The target is RaiA, a ribosome-associated translation inhibitor, here from bacteria of the candidate phyla. The binding site spans two helices, a neighbouring strand and nearby loops, and it mixes aromatic side chains with charged and polar ones. The binder is a nanobody.

Target sequence: MQIHIKGTNLELTDAIKNYAHEKISSLEKFYDGVLIARVEVGVTTKHHQKGNIFRAEANLEVPQKYNLRAEAEKEDLYMAINEVKDDLQRQIKKFKEKKRGNFKF

Starting nanobody: QVQLQESGGGLVQAGGSLRLSCAASGTISKIPLMGWYRQAPGKEREFVATILDDGNTRYADSVKGRFTISRDNAKNTVYLQMNSLKPEDTAVYYCAVVVSGRSAKEYWGQGTQVTVSS

Here is the predicted structure of the unmutated complex.
């Protein structure tokens, strides 16, 4: 899969890029048909008075113009990225089950 | 407050092997990512290998098949096994870790010299 990562209100360090890249690329273990993954990470202005809130979002382009999307906001950036990956993993499993059911007819 | 202590560098002949270690100490709850980077004289620092909290690894193409990264979560330690060393692997090797928290902080070691003679 081709992975694009951008940052918003956040310095996109090599460590942050590497973590997001490897977590999202790990989804290939569950489905090898993802074409493009667009990942955004950043600091949101929500809850500014309560300290930094981090946001992660990923959009997966799969065949036939389907798109799988997840987002999360957490007080820890790496937790937000991990939640997005787990959500997409669940969506991938459901996506595969629907295709398998369609072929059982 | 995280301190990184690298070890295992040195002088080795081409074709030889070295094992680098980097132990993280201080106030640490979780370490999502540990990795190795290197910088040769007159060049930019380059990625070598990373290992995530789930065990997933990534390698630079120039070291794939020769280097192996591993981690011991009980000791907060990352290792780099370097086999089939080449003169081109000569560099200062840095470990880096990412620690969970509200600041998304990363920490770097002081570096350890690896010199591969022909």
């Amino acid at each position: 899969m081709q992975i694009h990562i951008k940052g918003t209100n956040l310095e996109l360090t090599d460590a942050i890029k590497n973590y997001a890249h490897e977590k999202i690329s790990s989804l290939e273990k569950f489905y090898d048909g993802v074409l493009i993954a667009r990942v955004e990470v950043g600091v949101t202005t929500k809850h500014h008075q309560k300290g930094n809130i981090f946001r992660a979002e990923a959009n997966l382009e799969v065949p036939q113009k389907y798109n799988l999307r997840a987002e999360a906001e957490k007080e820890d950036l790496y937790m937000a990225i991990n939640e997005v990956k787990d959500d997409l993993q669940r969506q991938i499993k459901k996506f595969k089950e629907k295709k398998r059911g369609n072929f059982k007819f | 407050q995280v301190q990184l202590q690298e070890s295992g560098g040195g002088l080795v002949q081409a074709g030889g092997s070295l094992r680098l270690s980097c132990a993280a100490s201080g106030t640490i709850s979780k370490i999502p990512l540990m990795g190795w980077y290197r910088q040769a004289p007159g060049k930019e620092r380059e990625f070598v290998a990373t290992i995530l909290d789930d065990g997933n690894t990534r390698y630079a193409d120039s070291v794939k098949g020769r280097f192996t990264i591993s981690r011991d979560n009980a000791k907060n330690t990352v290792y780099l096994q370097m086999n089939s060393l080449k003169p081109e692997d000569t560099a200062v090797y840095y470990c880096a870790v990412v620690v969970s928290g509200r600041s998304a902080k990363e920490y770097w070691g002081q570096g350890t010299q690896v010199t591969v003679s022909s």

All structures and changes in binding described here come from computational prediction, and none is measured in a laboratory. Residues are numbered sequentially along each chain, not by an antibody scheme. Each candidate is made from the reference, the best design so far, and its substitutions are kept only if it comes out ahead.

What happens with aspartate in place of both Asn56 and Glu106 in the nanobody? Asn56, in CDR2, hydrogen-bonds to the target's Lys29. Glu106, in CDR3, hydrogen-bonds to the target's Thr13 and touches Ala15.

Prediction: The candidate is predicted to bind worse, and it cannot be placed reliably on the target. The shorter Asp106 may fall short of Thr13, but either substitution could be responsible.

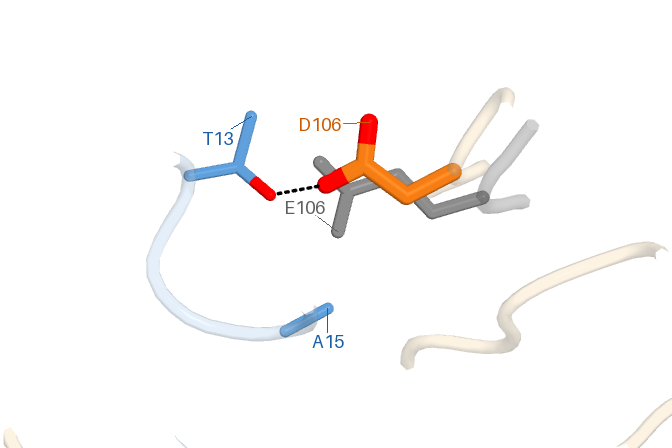
Aspartate in place of Glu106 near the target's Thr13 and Ala15, with the old side chain gray, the new one orange and target residues blue. Each close-up shows one of several predicted models, with close polar atoms joined by dashes; the text follows the consensus of the predictions, so the two can differ.

How does threonine fare in place of Pro32? This CDR1 proline rests against the target's Tyr19 and Tyr78.

Prediction: Predicted binding is reduced, and no dependable complex emerges. A small, partly polar side chain is probably a poorer partner for the two aromatic rings.

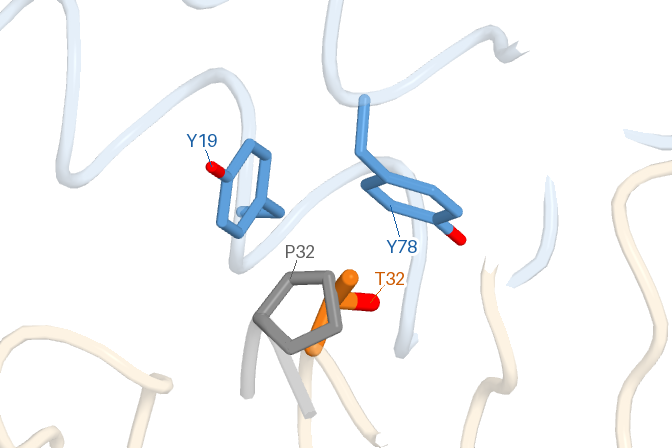
Threonine in place of Pro32, with the target's Tyr19 and Tyr78.

What about serine in place of Asp54, a CDR2 residue that forms a salt bridge with the target's Lys23?

Prediction: This candidate comes out behind in the prediction, with its position on the target uncertain. Serine has no charge to pair with the lysine, and in this setting apparently nothing makes up for that.

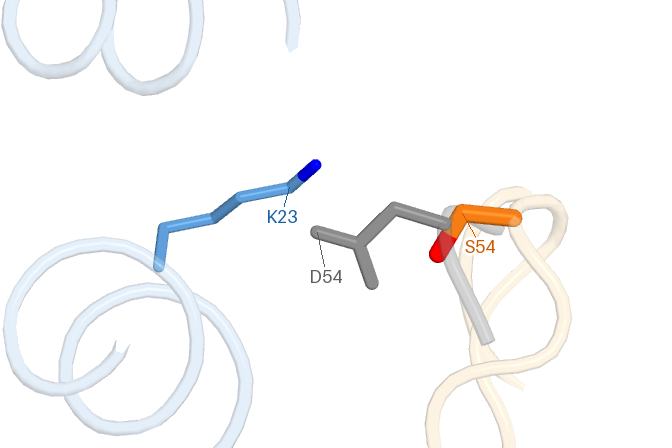
Serine in place of Asp54, with the target's Lys23.

What does glutamine do in place of the binder's Pro32, beside the target's Tyr19 and Tyr78?

Prediction: It is predicted to diminish binding, and its contacts cannot be assigned with confidence. A flexible chain ending in an amide may offer the tyrosines less of a nonpolar face than proline does.

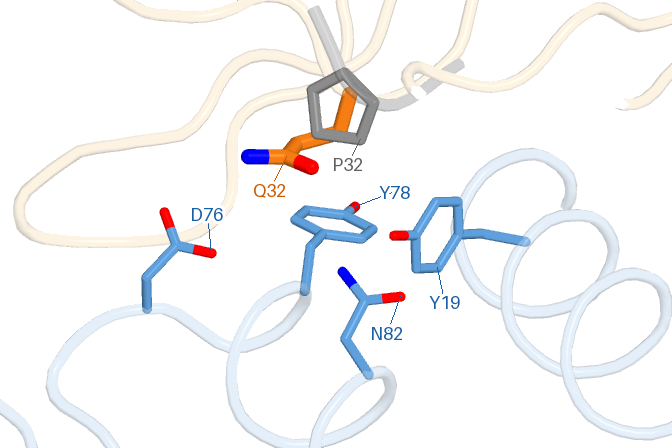
Glutamine in place of Pro32, with the target's Tyr19, Asp76, Tyr78 and Asn82.

What follows from tyrosine in place of Asp53 together with arginine in place of Gly101? In CDR2, Asp53 hydrogen-bonds to the target's Tyr19 and pairs with its Lys23. In CDR3, the Gly101 backbone hydrogen-bonds to the target's Asp76.

Prediction: The candidate is predicted to bind worse and has no convincing placement. Tyrosine gives up a salt bridge, while arginine may crowd or strain the loop. Their effects cannot be separated.

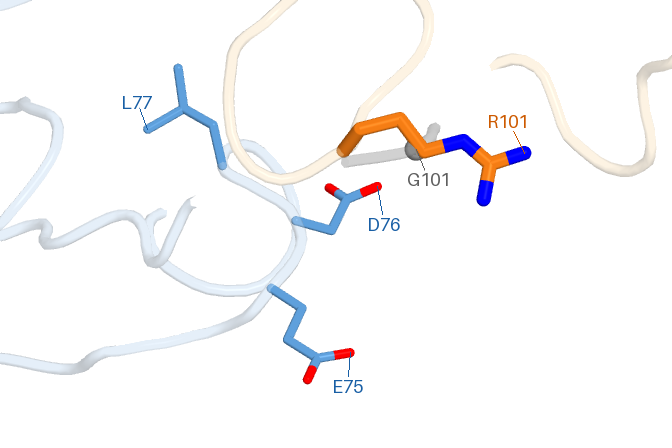
Arginine in place of Gly101, with the candidate laid onto the reference's pose beside the target's Glu75, Asp76 and Leu77.

What if the binder has glutamine in place of Asp53 and threonine in place of Asp54? Both aspartates form salt bridges with the target's Lys23, and Asp53 also bonds to its Tyr19.

Prediction: Predicted binding is reduced, leaving the arrangement of the complex in doubt. Removing both negative charges opposite the lysine is a plausible cause.

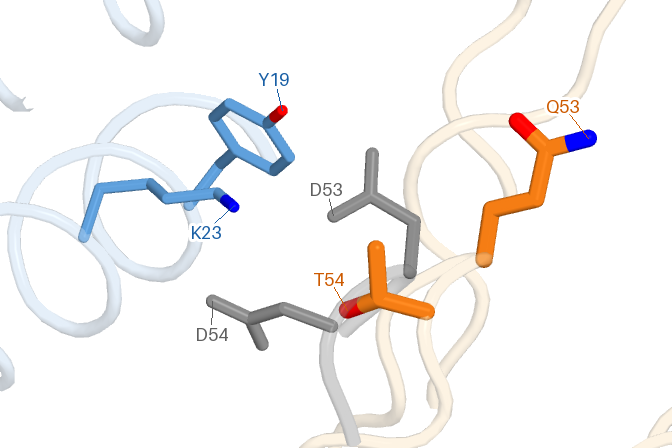
Glutamine and threonine in place of Asp53 and Asp54, with the target's Tyr19 and Lys23.

How does leucine do in place of the binder's Gly101, whose backbone bonds to the target's Asp76?

Prediction: It comes out behind, with no trustworthy model of its contacts. The loop may need glycine's small size or backbone freedom to approach Asp76, which would also fit the arginine candidate.

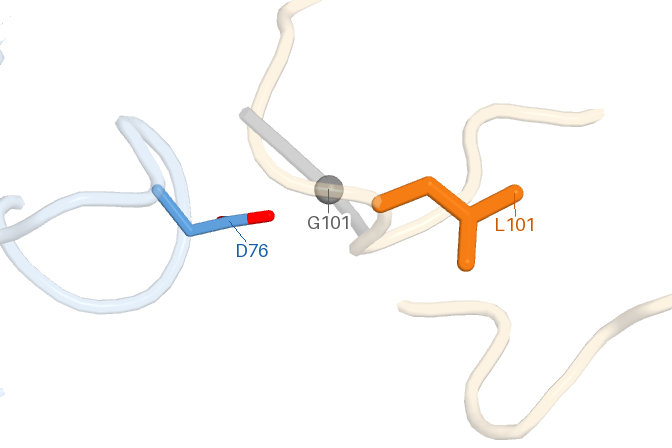
Leucine in place of Gly101, with the target's Asp76.

What is the effect of asparagine in place of the binder's Asp54, a salt-bridge partner of the target's Lys23?

Prediction: The substitution is predicted to diminish binding, and the binding mode is unresolved. Asparagine keeps roughly the shape of aspartate, which suggests that the charge is what helps in the starting design.

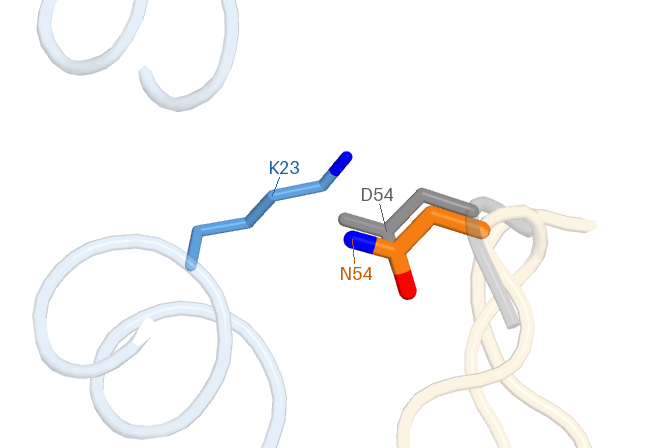
Asparagine in place of Asp54, with the target's Lys23.

What happens with tyrosine in place of the binder's Pro32, which lies against the target's Tyr19 and Tyr78?

Prediction: Predicted binding is improved, and this candidate becomes the reference. Tyr32 keeps both tyrosine contacts and also reaches the target's Asp76 with a hydrogen bond. Its ring probably supplies a broad surface that threonine and glutamine lack. Elsewhere, the binder's Tyr37 gains contact with the target's Asp14, the binder's Ala104 trades the target's Phe54 for Tyr78, and the binder's Arg102 loses its bond to the backbone of the target's Lys50.

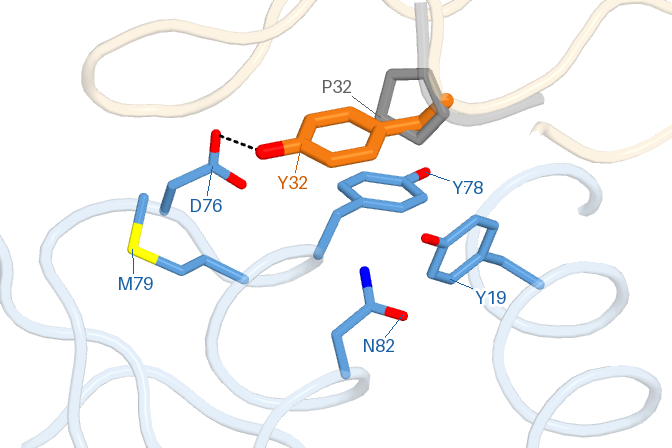
Tyrosine in place of Pro32, with the target's Tyr19, Asp76, Tyr78, Met79 and Asn82.

What about serine in place of Asp54 together with methionine in place of Arg58, both in CDR2? In the reference, Asp54 pairs with the target's Lys23, while Arg58 hydrogen-bonds to the target's His21 and lies along His21 and Glu22.

Prediction: The pair is predicted to boost binding greatly, and both substitutions join the reference. The binder's Ser54 and Asn56 now hydrogen-bond to the target's Glu22, and Met58 meets the target's Asn18. The binder's Phe47 and Leu52 lose contact with the target's Asn18 and Lys23, respectively. Removing the negative charge at position 54 may let the loop engage Glu22 once the arginine is gone. Serine alone comes out behind in the starting design, so its value seems to depend on context, and neither substitution can take sole credit.

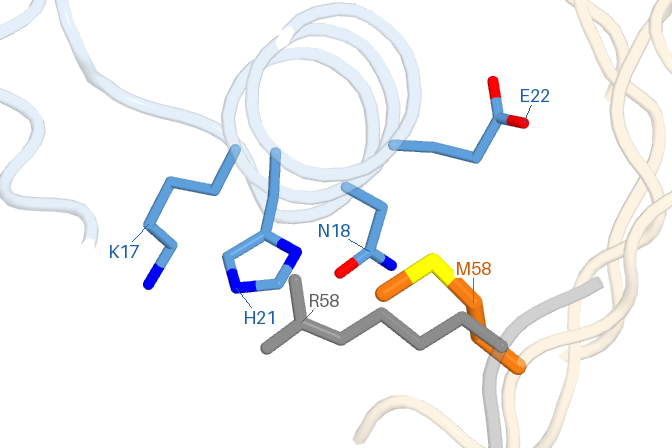
Methionine in place of Arg58, with the target's Lys17, Asn18, His21 and Glu22.

How does alanine fare in place of the binder's Ser54, which hydrogen-bonds to the target's Glu22?

Prediction: It is predicted to bind far worse, and the nanobody has no reliable position on the target. Alanine lacks only the hydroxyl, so the bond to Glu22 appears important in this reference.

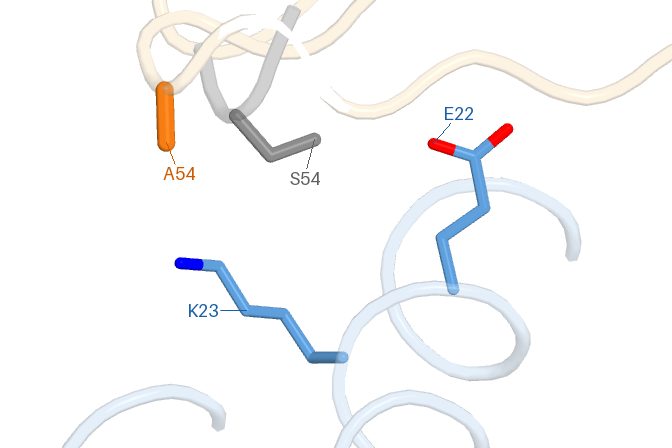
Alanine in place of Ser54, with the target's Glu22 and Lys23.

What if CDR3 carries glutamine in place of Arg102 and phenylalanine in place of Ser103? In this reference, Arg102 forms a salt bridge with the target's Glu75 and contacts its Lys50, again bonding to that backbone. Ser103 touches the target's Phe54 and shares a backbone-to-backbone hydrogen bond with Glu75.

Prediction: Predicted binding is essentially unchanged, and the reference stays. Gln102 only grazes the target's Lys50, Gly51, Asn52 and Glu75, while Phe103 retains both of serine's interactions. Either the salt bridge contributes little or the phenylalanine offsets its loss.

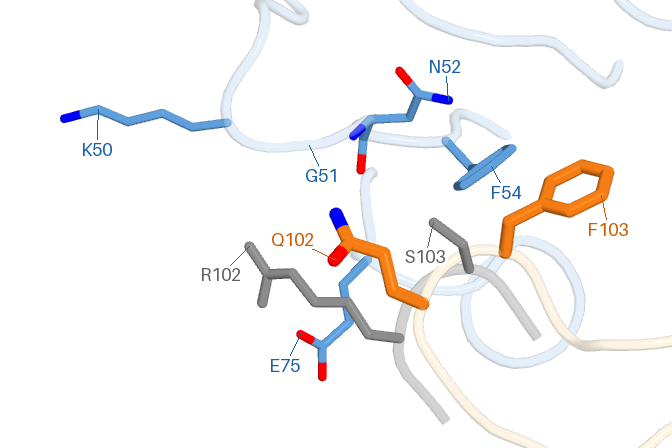
Glutamine and phenylalanine in place of Arg102 and Ser103, with the target's Lys50, Gly51, Asn52, Phe54 and Glu75.

What does isoleucine do in place of Leu33, a CDR1 residue nestled against the target's Ala15 and Tyr19?

Prediction: It comes out behind in the prediction. Ile33 touches the target's Tyr19 and Tyr78 but no longer Ala15. The binder's Tyr37 also leaves the target's Asp14, and the binder's Glu106 loses its bond to the target's Thr13. Branching closer to the backbone may shift this edge of the interface.

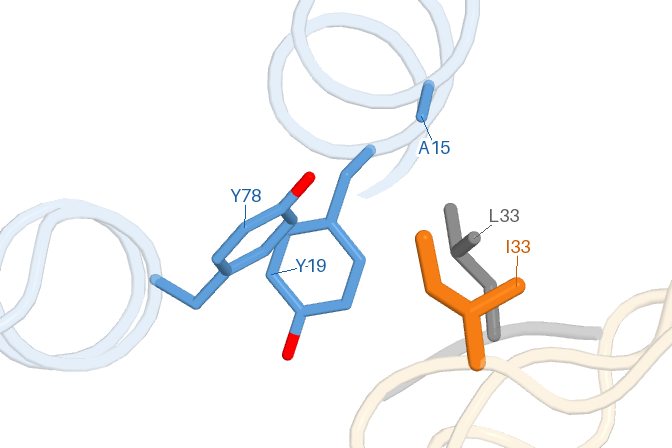
Isoleucine in place of Leu33, with the target's Ala15, Tyr19 and Tyr78.

What about tyrosine in place of the binder's Ser103, which contacts the target's Phe54 and bonds backbone to backbone with its Glu75?

Prediction: Predicted binding is reduced. Tyr103 still meets Phe54, but the backbone bond is gone. Since phenylalanine preserves that bond alongside Gln102, ring size alone is an unlikely explanation; the added hydroxyl or the neighbouring arginine may matter.

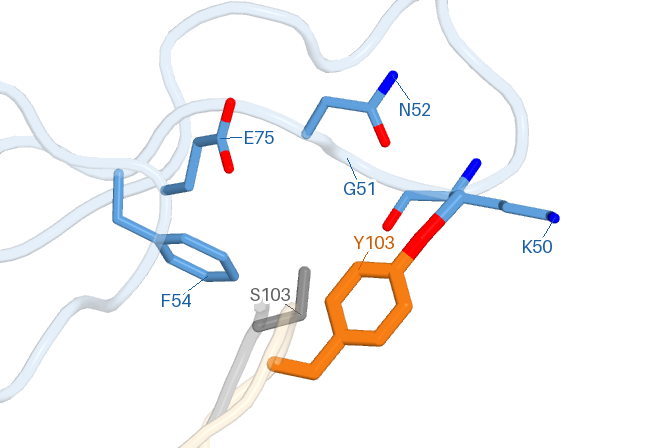
Tyrosine in place of Ser103, with the target's Lys50, Gly51, Asn52, Phe54 and Glu75.

What follows from tyrosine in place of Leu52, which sits in CDR2 against the target's Tyr19 and Glu22?

Prediction: The substitution is predicted to diminish binding sharply. Tyr52 keeps those contacts and adds a hydrogen bond to the backbone of the target's Asn18, but the binder's Asp53 now lies close to Glu22. Repulsion between the two acids may outweigh the new bond.

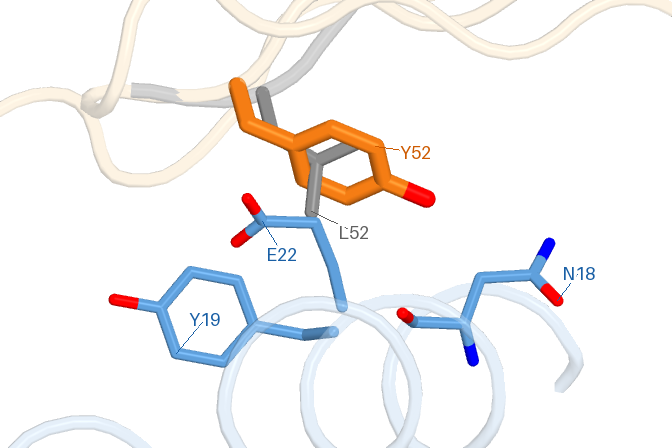
Tyrosine in place of Leu52, with the target's Asn18, Tyr19 and Glu22.

How does leucine do in place of the binder's Glu106, which hydrogen-bonds to the target's Thr13?

Prediction: It comes out far behind. Leu106 touches the target's Ala15, but its side chain cannot make the hydrogen bond. Although the binder's Ala104 gains contact with the target's Phe54 and Leu77, the binder's Ser103 lets go of the target's Phe54 and Glu75, and the binder's Leu33 leaves the target's Tyr19. Glutamate probably helps hold CDR3 in position.

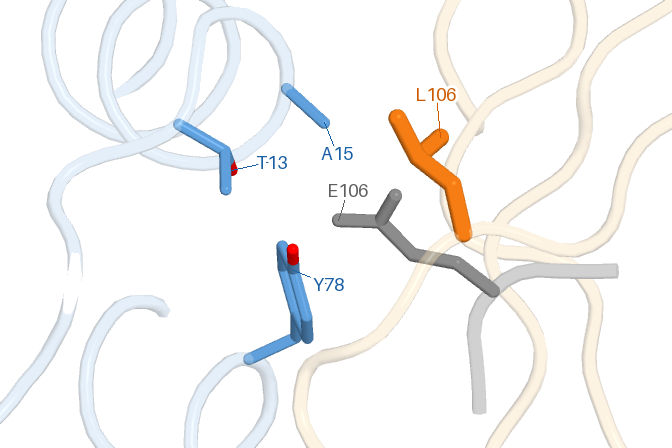
Leucine in place of Glu106, with the target's Thr13, Ala15 and Tyr78.

What happens with asparagine in place of the binder's Tyr32 and histidine in place of its Ser100? Tyr32 contacts the target's Tyr19 and Tyr78 and bonds to its Asp76, which Ser100, in CDR3, only brushes.

Prediction: The candidate is predicted to bind far worse, and it docks differently. Asn32 keeps Asp76 and Tyr78 but misses Tyr19, while His100 lies against the target's Phe54, Leu77 and Tyr78. The lost ring, the added bulk in CDR3 or both could drive the shift.

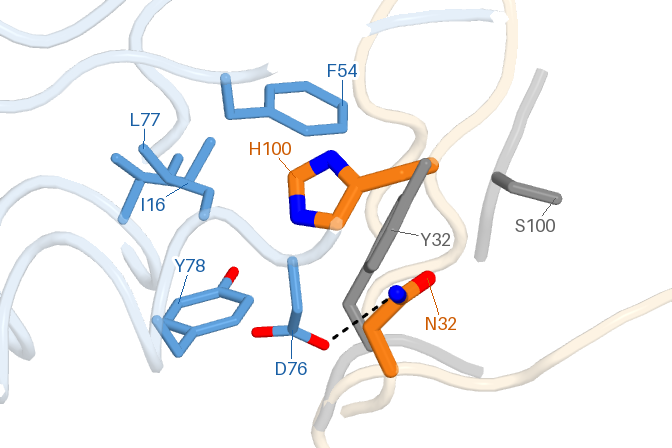
Asparagine and histidine in place of Tyr32 and Ser100, with the reference laid onto the new pose beside the target's Ile16, Phe54, Asp76, Leu77 and Tyr78.

What if the binder has leucine in place of Tyr32 and proline in place of Arg102? The tyrosine spans the target's Tyr19, Asp76 and Tyr78, and the arginine engages the target's Lys50 and Glu75.

Prediction: Predicted binding is greatly reduced, and the complex is too uncertain to read contacts from. Leucine lacks tyrosine's ring and hydroxyl, and proline may distort CDR3, so either could contribute.

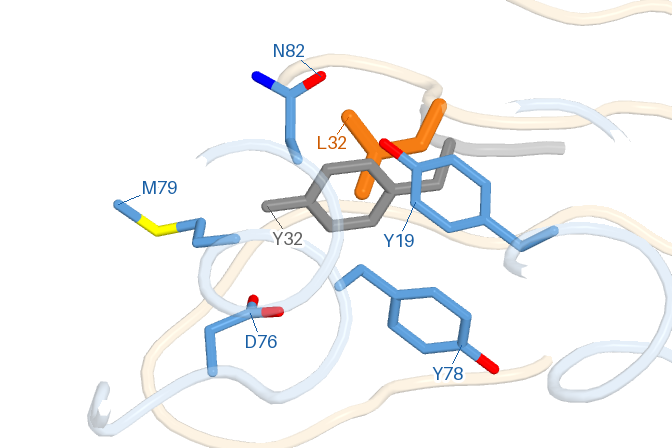
Leucine in place of Tyr32, with the target's Tyr19, Asp76, Tyr78, Met79 and Asn82.

What is the effect of lysine in place of the binder's Met58, which leans on the target's Asn18?

Prediction: It comes out far behind in the prediction. Lys58 hydrogen-bonds to Asn18, so the contacts alone do not explain the drop. Partly burying a positive charge may be costly, which would fit the gain seen in the pair that removes Arg58.

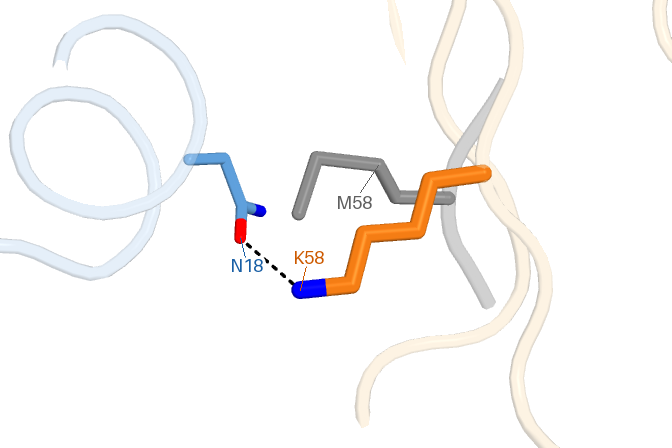
Lysine in place of Met58, with the target's Asn18.

The best design overall has tyrosine in place of Pro32, serine in place of Asp54 and methionine in place of Arg58. It is predicted to bind far better than the starting nanobody, with moderate confidence in the modelled interface.

Final nanobody: QVQLQESGGGLVQAGGSLRLSCAASGTISKIYLMGWYRQAPGKEREFVATILDSGNTMYADSVKGRFTISRDNAKNTVYLQMNSLKPEDTAVYYCAVVVSGRSAKEYWGQGTQVTVSS

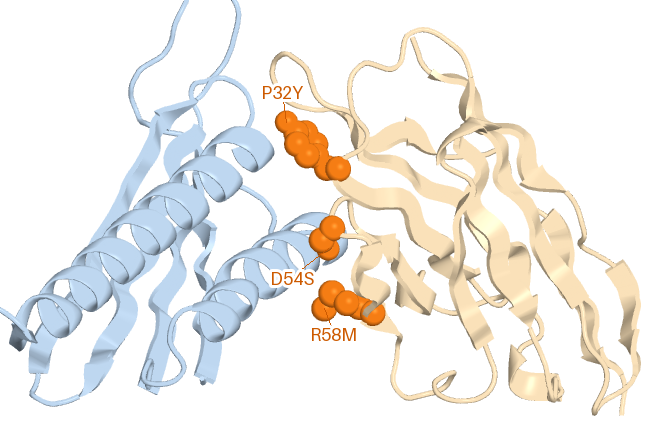
The whole final complex, with the target pale blue, the binder pale orange and the side chains that differ from the start as orange spheres.

What does this target want from a binder?

In CDR1, the predictions favor tyrosine at position 32, where a ring can cover the target's Tyr19 and Tyr78 and a hydroxyl can reach its Asp76, with leucine beside it at 33. In CDR2, they favor leucine at 52, aspartate at 53 facing the target's Tyr19 and Lys23, and neutral hydrogen-bond donors at 54 and 56 for the target's Glu22, combined with an uncharged methionine at 58 against its Asn18. In CDR3, they favor glycine at 101 and an intact backbone bond at 103, engaging the target's Asp76 and Glu75, and glutamate at 106 reaching its Thr13. The need for arginine at 102 is less clear.

The predictions argue against small or flexible polar residues at binder position 32, isoleucine at 33, extra bulk at 52 or 101, a positive charge at 58, tyrosine at 103, and nonpolar replacements for Ser54 or Glu106. An added hydrogen bond is no guarantee of better predicted binding, particularly when it comes with like charges drawn together.